Substitutions in a nanobody against ribosomal protein uL18

The nanobody was modelled over a patch of β-strands and neighbouring loops on large ribosomal subunit protein uL18. The strands offered exposed aromatic rings and stretches of backbone, while the loops were largely polar. All structures and binding effects described here were computed, not measured.

Target sequence: MITKVDRNAVRKKRHARIRKKIFGTTERPRLSVFRSNKHIYAQIIDDTKSATIVSASTLDKEFGLDSTNNIEAAKKVGELVAKRALEKGIKQVVFDRGGYLYHGRVKALADAAREAGLEF

Starting nanobody sequence: QVQLVESGGGLVQAGGTLKLSCAASGSISSILASAWYRQAPGKQRELVASIEYDGDTDYADSVKGRFTISKDNAENTLYLRMNSLKPEDTAVYYCKALIRRGLLFYSYWGQGTQVTVSS

Predicted structure:
């Protein structure tokens, strides 16, 4: 069996050389994260149309927590963006960690989005 | 539509100063946050500095004390003043803005401006 073929040397070579530009399609849009000192922002983007499909942030009225820049806030944003995506029929995304390491708030957001039903 | 255009890049000697600008045009209602990123050849893009709508700033450890992010709300322009430049600061610099439009917000990126620091 050649399951290594889907991770095949061709894609791995491209990945290593071009320093990865993650691209979201209409069928599998891109879940993108930006965080600042005060706030956490998430978007689901169709890159073929340069359009945001849904978004969520610690600025939303539905956010509802006192703190806006910790692990719990990141989880809530991940939950919100995932719920909004699912309401629009989007179940599969590609995750873009936005130049951040995959841990802490970024990981918490991603984990919560998965728990809410997004696949990635 | 919103367009971001960077300028101010170029060749500079180590220890020098450079000021980058990012002009935003188009249908701009509310900018939630703006940032500068950079990408050196063969490396991952990294966040350099960010500024919130209320002026609160943040910097990568590698540039603290040397770089200053600022904005001019009247001209919808983002700036990065880079002092004490080092060869490792050589990269393409990109601006990014998060702009609210209705119930959504959108990310916009510039095309990039090259900064080269010679030793």
């Amino acid at each position: 069996m050649i399951t290594k073929v889907d991770r095949n040397a061709v894609r791995k070579k491209r990945h290593a050389r071009i320093r990865k530009k993650i691209f979201g399609t209409t069928e599998r849009p891109r879940l993108s994260v930006f965080r600042s000192n005060k706030h956490i922002y998430a978007q689901i983007i169709d890159d073929t149309k340069s359009a945001t499909i849904v978004s969520a942030s610690t600025l939303d009225k539905e956010f509802g927590l006192d703190s806006t820049n910790n692990i719990e806030a990141a989880k809530k944003v991940g939950e919100l963006v995932a719920k909004r995506a699912l309401e629009k029929g989007i179940k599969q995304v590609v995750f873009d960690r936005g130049g951040y390491l995959y841990h802490g708030r970024v990981k918490a957001l991603a984990d919560a989005a998965r728990e809410a039903g997004l696949e990635f | 539509q919103v367009q971001l255009v960077e300028s101010g890049g170029g060749l500079v000697q180590a220890g020098g100063t450079l000021k980058l600008s990012c002009a935003a045009s188009g249908s701009i209602s509310s900018i939630l946050a703006s940032a500068w990123y950079r990408q050196a050849p063969g490396k991952q893009r990294e966040l350099v500095a960010s500024i919130e709508y209320d002026g609160d700033t943040d910097y990568a450890d590698s540039v603290k004390g040397r770089f200053t992010i600022s904005k001019d709300n009247a001209e919808n322009t983002l700036y990065l003043r880079m002092n004490s430049l080092k060869p490792e600061d050589t990269a393409v610099y990109y601006c990014k803005a998060l702009i609210r439009r209705g119930l959504l917000f959108y990310s916009y990126w510039g095309q990039g401006t090259q900064v080269t620091v010679s030793s």

Residues are numbered sequentially along each chain, without an antibody numbering scheme, and all substitutions are in the binder. Each variant was built from the current lead, initially the starting nanobody, and compared with it.

The L98K+L104F variant was predicted to engage the target less strongly than the current lead. In CDR3, L98 had rested against target F34 and Y41, and L104 against target V54. The variant could not be placed reliably. A charge beside the aromatic rings may have been costly, but so may the bulkier residue at 104.

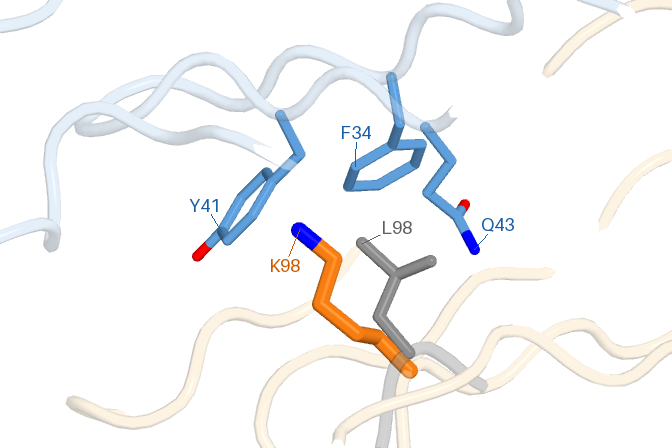
L98K overlaid on the earlier pose near target F34, Y41 and Q43, with the old side chain gray, the new one orange and target residues blue. Throughout, dashed lines are the polar contacts of just the one model drawn; the text goes by what most predictions agree on, which may be fewer bonds.

For E52G+Y106E, the computed association was disfavored relative to the lead. E52 in CDR2 had hydrogen-bonded to target S36 and Y41, while Y106 in CDR3 lay against target A51 and T52. No dependable pose emerged. Glycine could not supply those side-chain bonds, and glutamate replaced a ring with a charge, so either could have contributed.

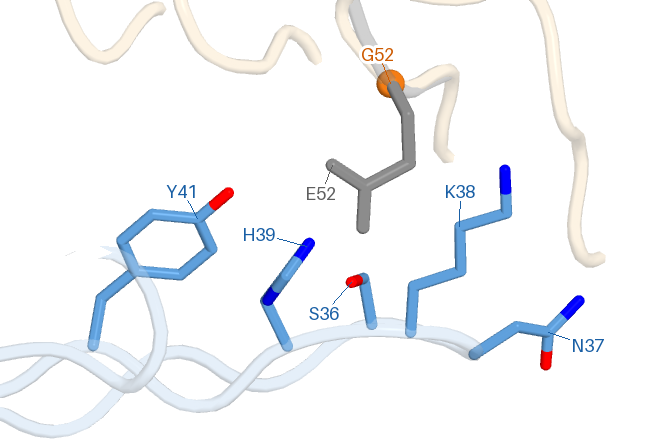
E52G overlaid on the earlier pose near target S36, N37 and Y41.

D58S+F105Y was expected to make the binder less potent. D58 in CDR2 had touched target N37. F105 in CDR3 had covered target Y41 to Q43 and S55 to S57, with backbone hydrogen bonds to target Q43 and T52. The added hydroxyl or the shorter residue at 58 may have fitted poorly, but the pose was too uncertain to tell.

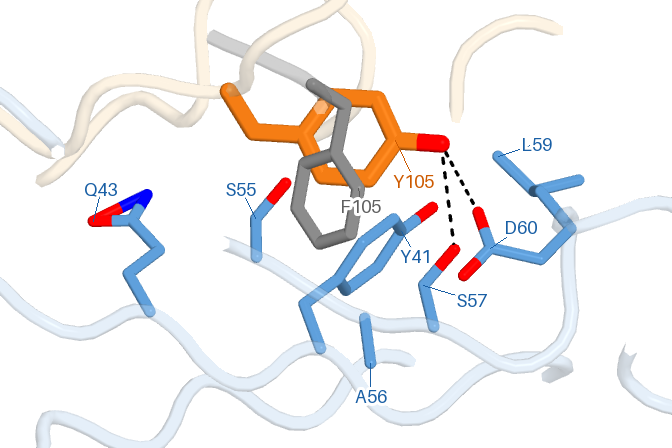
F105Y beside target Y41, Q43, S55 and S57.

The E52Q+F105I variant was the weaker binder in prediction, again without a settled pose. Glutamine removed the charge from a hydrogen-bonding group facing target S36 and Y41, while isoleucine put a β-branched side chain where the ring had lain across the strands. Their effects could not be separated.

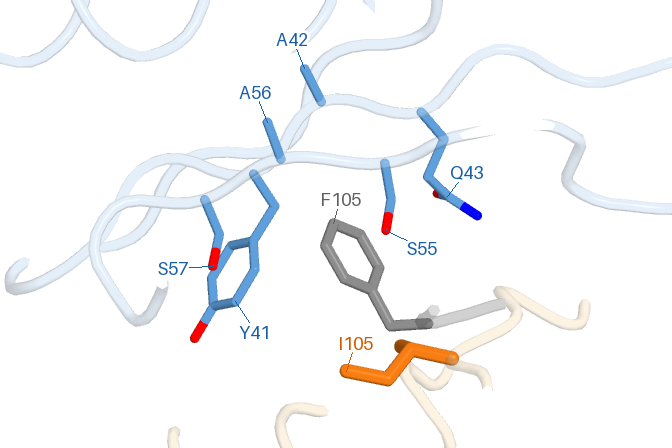
F105I overlaid on the earlier pose near target Y41, Q43 and S55.

D58E+F105L likely disfavored complex formation. It lengthened the acidic side chain beside target N37 and exchanged the ring at 105 for an aliphatic group. With no trustworthy pose, neither could be singled out.

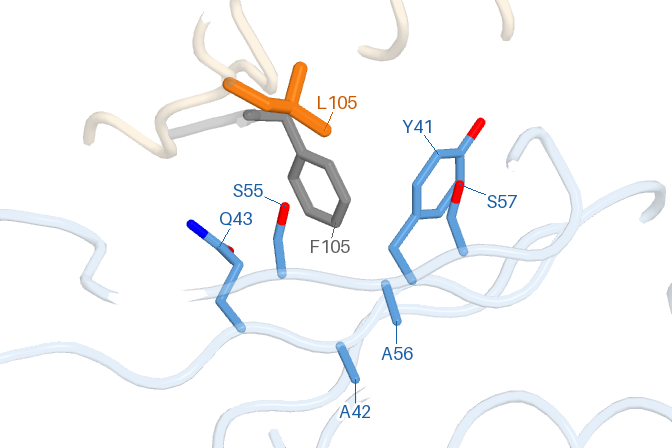
F105L overlaid on the earlier pose near target Y41, Q43 and S55.

L104D was likely a setback, and its pose was uncertain. Leucine had made a nonpolar contact with target V54. Aspartate would have to give up water there without gaining a polar partner from the valine side chain, a plausible reason for the loss.

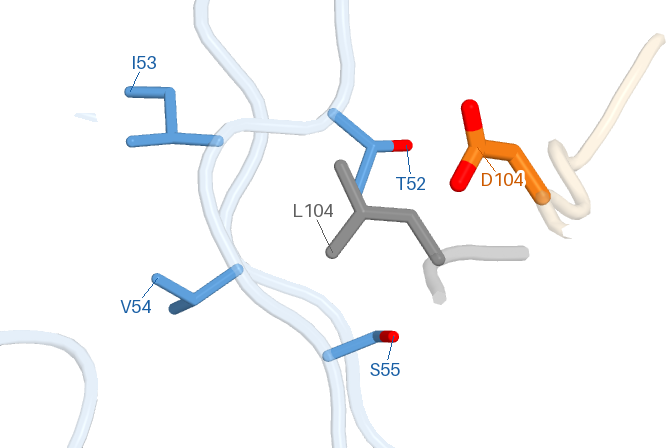
L104D overlaid on the earlier pose near target T52 to S55.

The A33V variant was predicted to engage the target more strongly and became the current lead. Alanine at this CDR1 position had touched only target F34, whereas valine reached Y41 as well. Binder framework residue L47 also gained contact with F34, while binder L98 lost it. The extra methyl groups probably filled space beside the two rings.

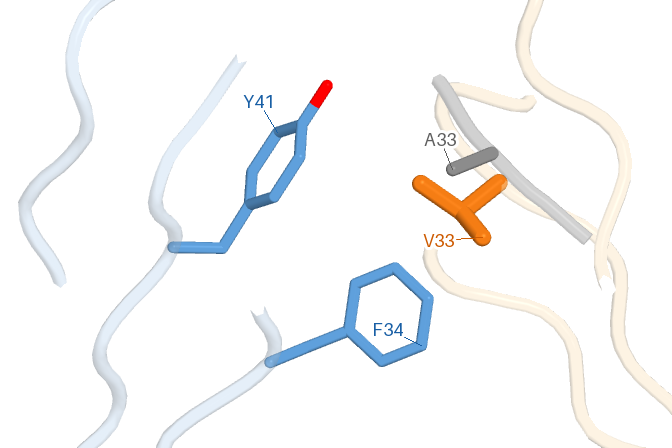
A33V beside target F34 and Y41.

For V33A+L98M, the computed association was strongly disfavored. The reversion gave up the valine that had bridged target F34 and Y41, and a more flexible methionine replaced the leucine against Y41. No reliable pose remained, and the share due to methionine was unknown.

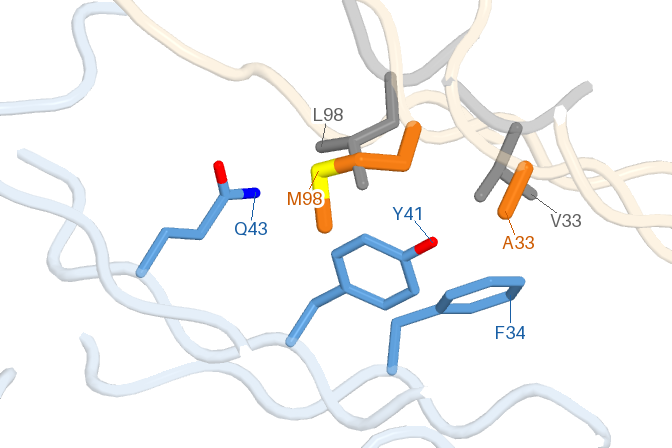
V33A+L98M near target F34, Y41 and Q43.

S50N was expected to lower potency. Both serine and asparagine at this CDR2 position lay against target F34, and binder L98 even regained its contact with that ring. The contacts therefore did not explain the result, although a larger polar group may have been awkward there.

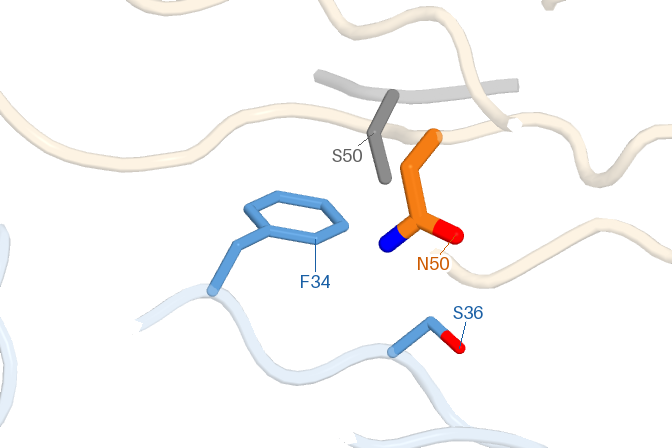
S50N beside target F34 and S36.

The L32W+V33F variant was by far the weaker binder in prediction. Both CDR1 residues had touched target Y41, and V33 had also met F34. Two large rings may have overfilled a space suited to smaller groups, though no credible pose was available to show this.

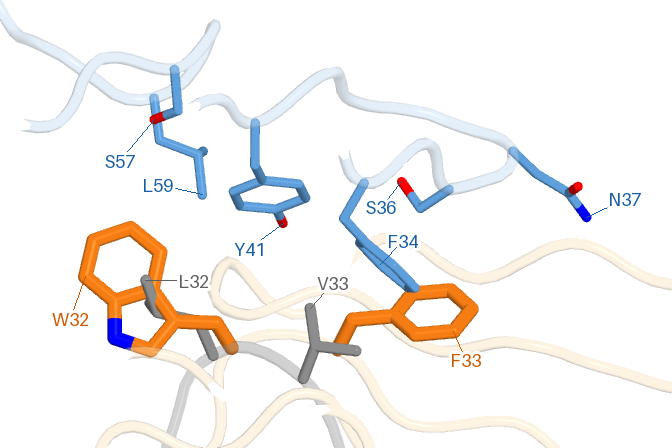
L32W+V33F near target F34, Y41 and L59.

R100I likely disfavored complex formation to a large degree, and left the pose unresolved. This CDR3 arginine had only grazed target L59, so direct contacts did not account for the size of the loss. It may have helped shape the loop instead.

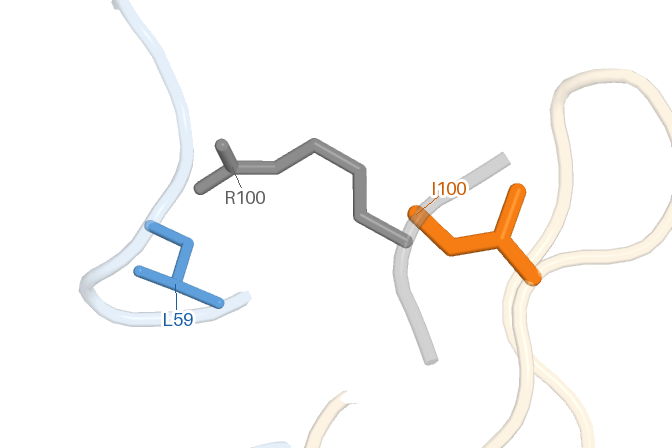
R100I near target L59.

F105G was likely a major setback. In the lead, F105 had spread across both target strands while its backbone bonded to target Q43, T52 and S55. The variant could not be placed with confidence. Glycine removed the whole side chain and probably also loosened the backbone that made those bonds.

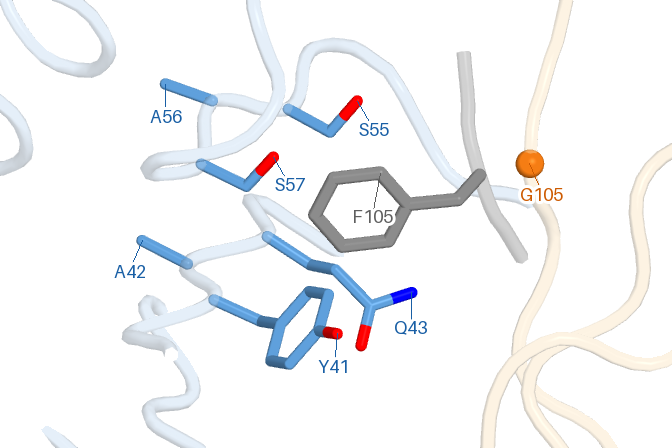
F105G overlaid on the earlier pose near target Y41, Q43 and S55.

The S50N+D58Q variant was predicted to engage the target far less strongly. It altered the residues against target F34 and N37 and yielded no dependable pose. S50N had already been unfavorable alone, but the pair did not show what glutamine would do without it.

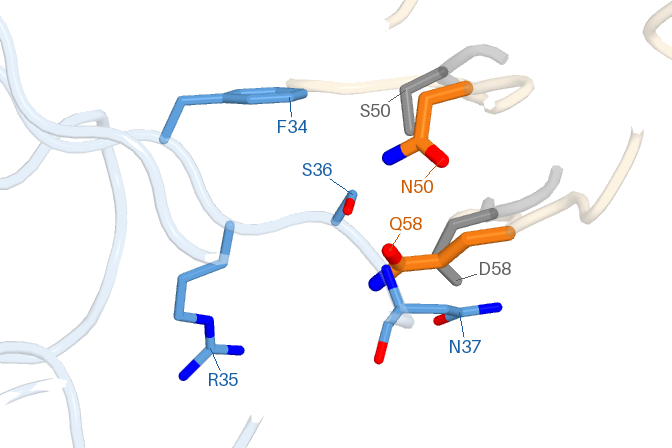
S50N+D58Q near target F34, R35, S36 and N37.

For D58Q+F105L, the computed association was strongly favored, and this variant became the current lead. Q58 exchanged the contact with target N37 for a hydrogen bond to the backbone of target R35. L105 covered less surface than phenylalanine but still met target Y41, Q43 and S55 and kept the backbone bonds. Binder L32 gained contact with target L59, while binder Y106 lost target A51.

Each substitution had appeared earlier in a losing pair, so neither could take the credit alone. An amide can donate a hydrogen bond to a backbone carbonyl, which a carboxylate cannot. That might explain the contrast with D58E+F105L, although that variant also lacked V33.

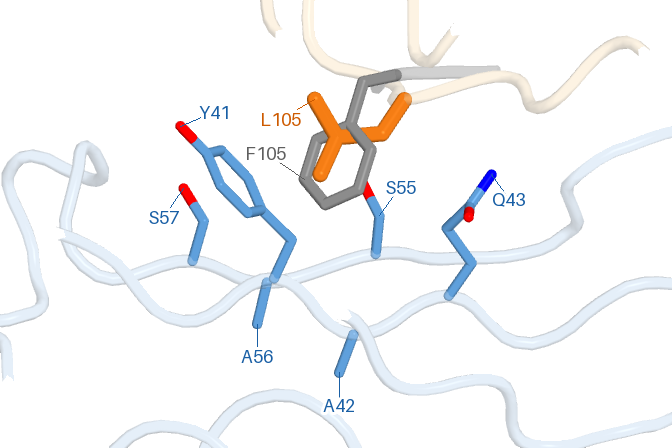
F105L beside target Y41, Q43 and S55.

Y53S+L104M was expected to make the binder less potent. Y53 in CDR2 had brushed target H39, Y41 and L59, whereas serine made no lasting contact. M104 added target I53 to the T52 and V54 contacts of leucine, but the hydrogen bond from binder E52 to target Y41 disappeared. The losses around CDR2 may have outweighed the added packing.

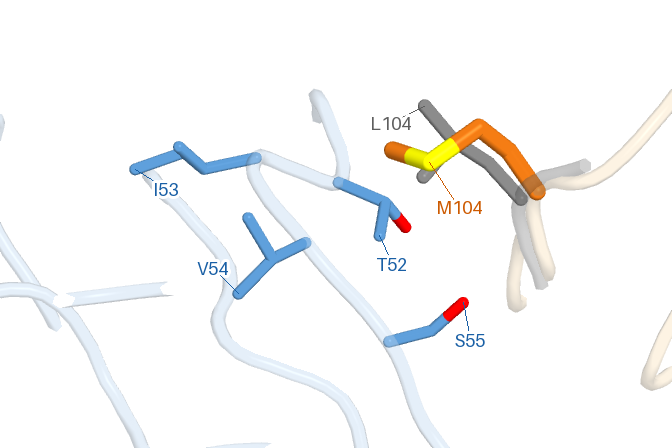
L104M beside target T52, I53 and V54.

The T57I+Y106W variant was the stronger binder in prediction and became the current lead. Position 57 in CDR2 kept its hydrogen bond to target N37, which came from the binder's backbone and so did not require threonine. W106 lay against target A51 where tyrosine had touched T52, and binder framework residue Y37 gained contact with target F34. Better packing was a plausible cause, but neither substitution was tested alone.

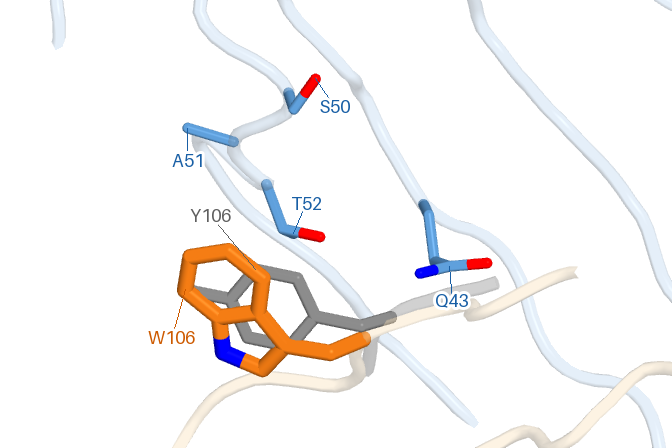
Y106W near target Q43, S50, A51 and T52.

S30G likely left complex formation about unchanged and was not retained. Neither residue at this CDR1 position made a persistent contact with the target, consistent with the neutral result.

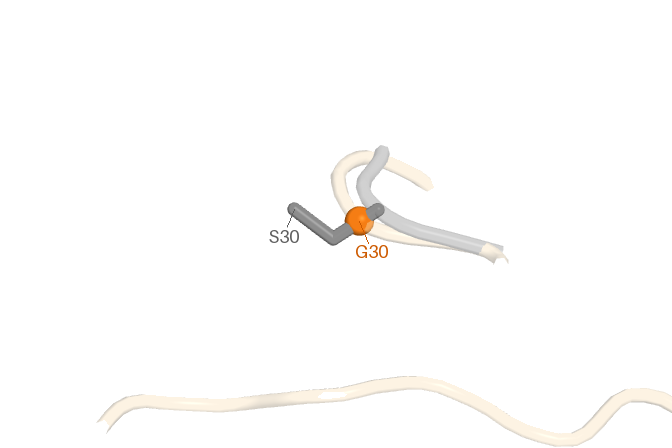
S30G, with no target residue close enough to be drawn.

The best design overall carried A33V+T57I+D58Q+F105L+Y106W. It had a confidently modelled interface and was predicted to bind far better than the starting nanobody.

Final nanobody sequence: QVQLVESGGGLVQAGGTLKLSCAASGSISSILVSAWYRQAPGKQRELVASIEYDGDIQYADSVKGRFTISKDNAENTLYLRMNSLKPEDTAVYYCKALIRRGLLLWSYWGQGTQVTVSS

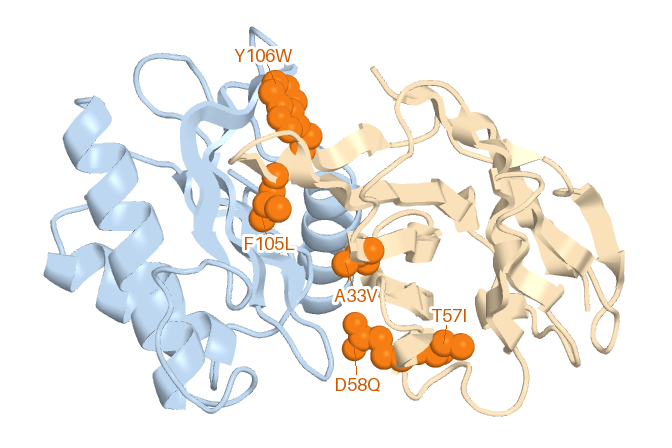
The whole final complex, with the target pale blue, the binder pale orange and side chains that differ from the start as orange spheres.

The predictions favored moderately sized nonpolar groups around target F34 and Y41, supplied by binder L32, V33 and L98 with support from framework Y37 and L47. Along the target strands, they favored a hydrophobic side chain at binder 105, with backbone bonds to target Q43, T52 and S55. Leucine served there when paired with Q58, and was flanked by L104 on target V54 and W106 on target A51. Around the polar loop, the preferred design used binder E52 to bond with target S36 and Y41, Y53 to bond with target H39, D54 for a salt bridge with target K38, and Q58 to reach the backbone of target R35.

The single substitutions argued against aspartate at binder 104, asparagine at 50, isoleucine at 100 and glycine at 105. Less directly, the pairs cautioned against large rings at both 32 and 33, a charge at 98, and replacing E52 or Y53.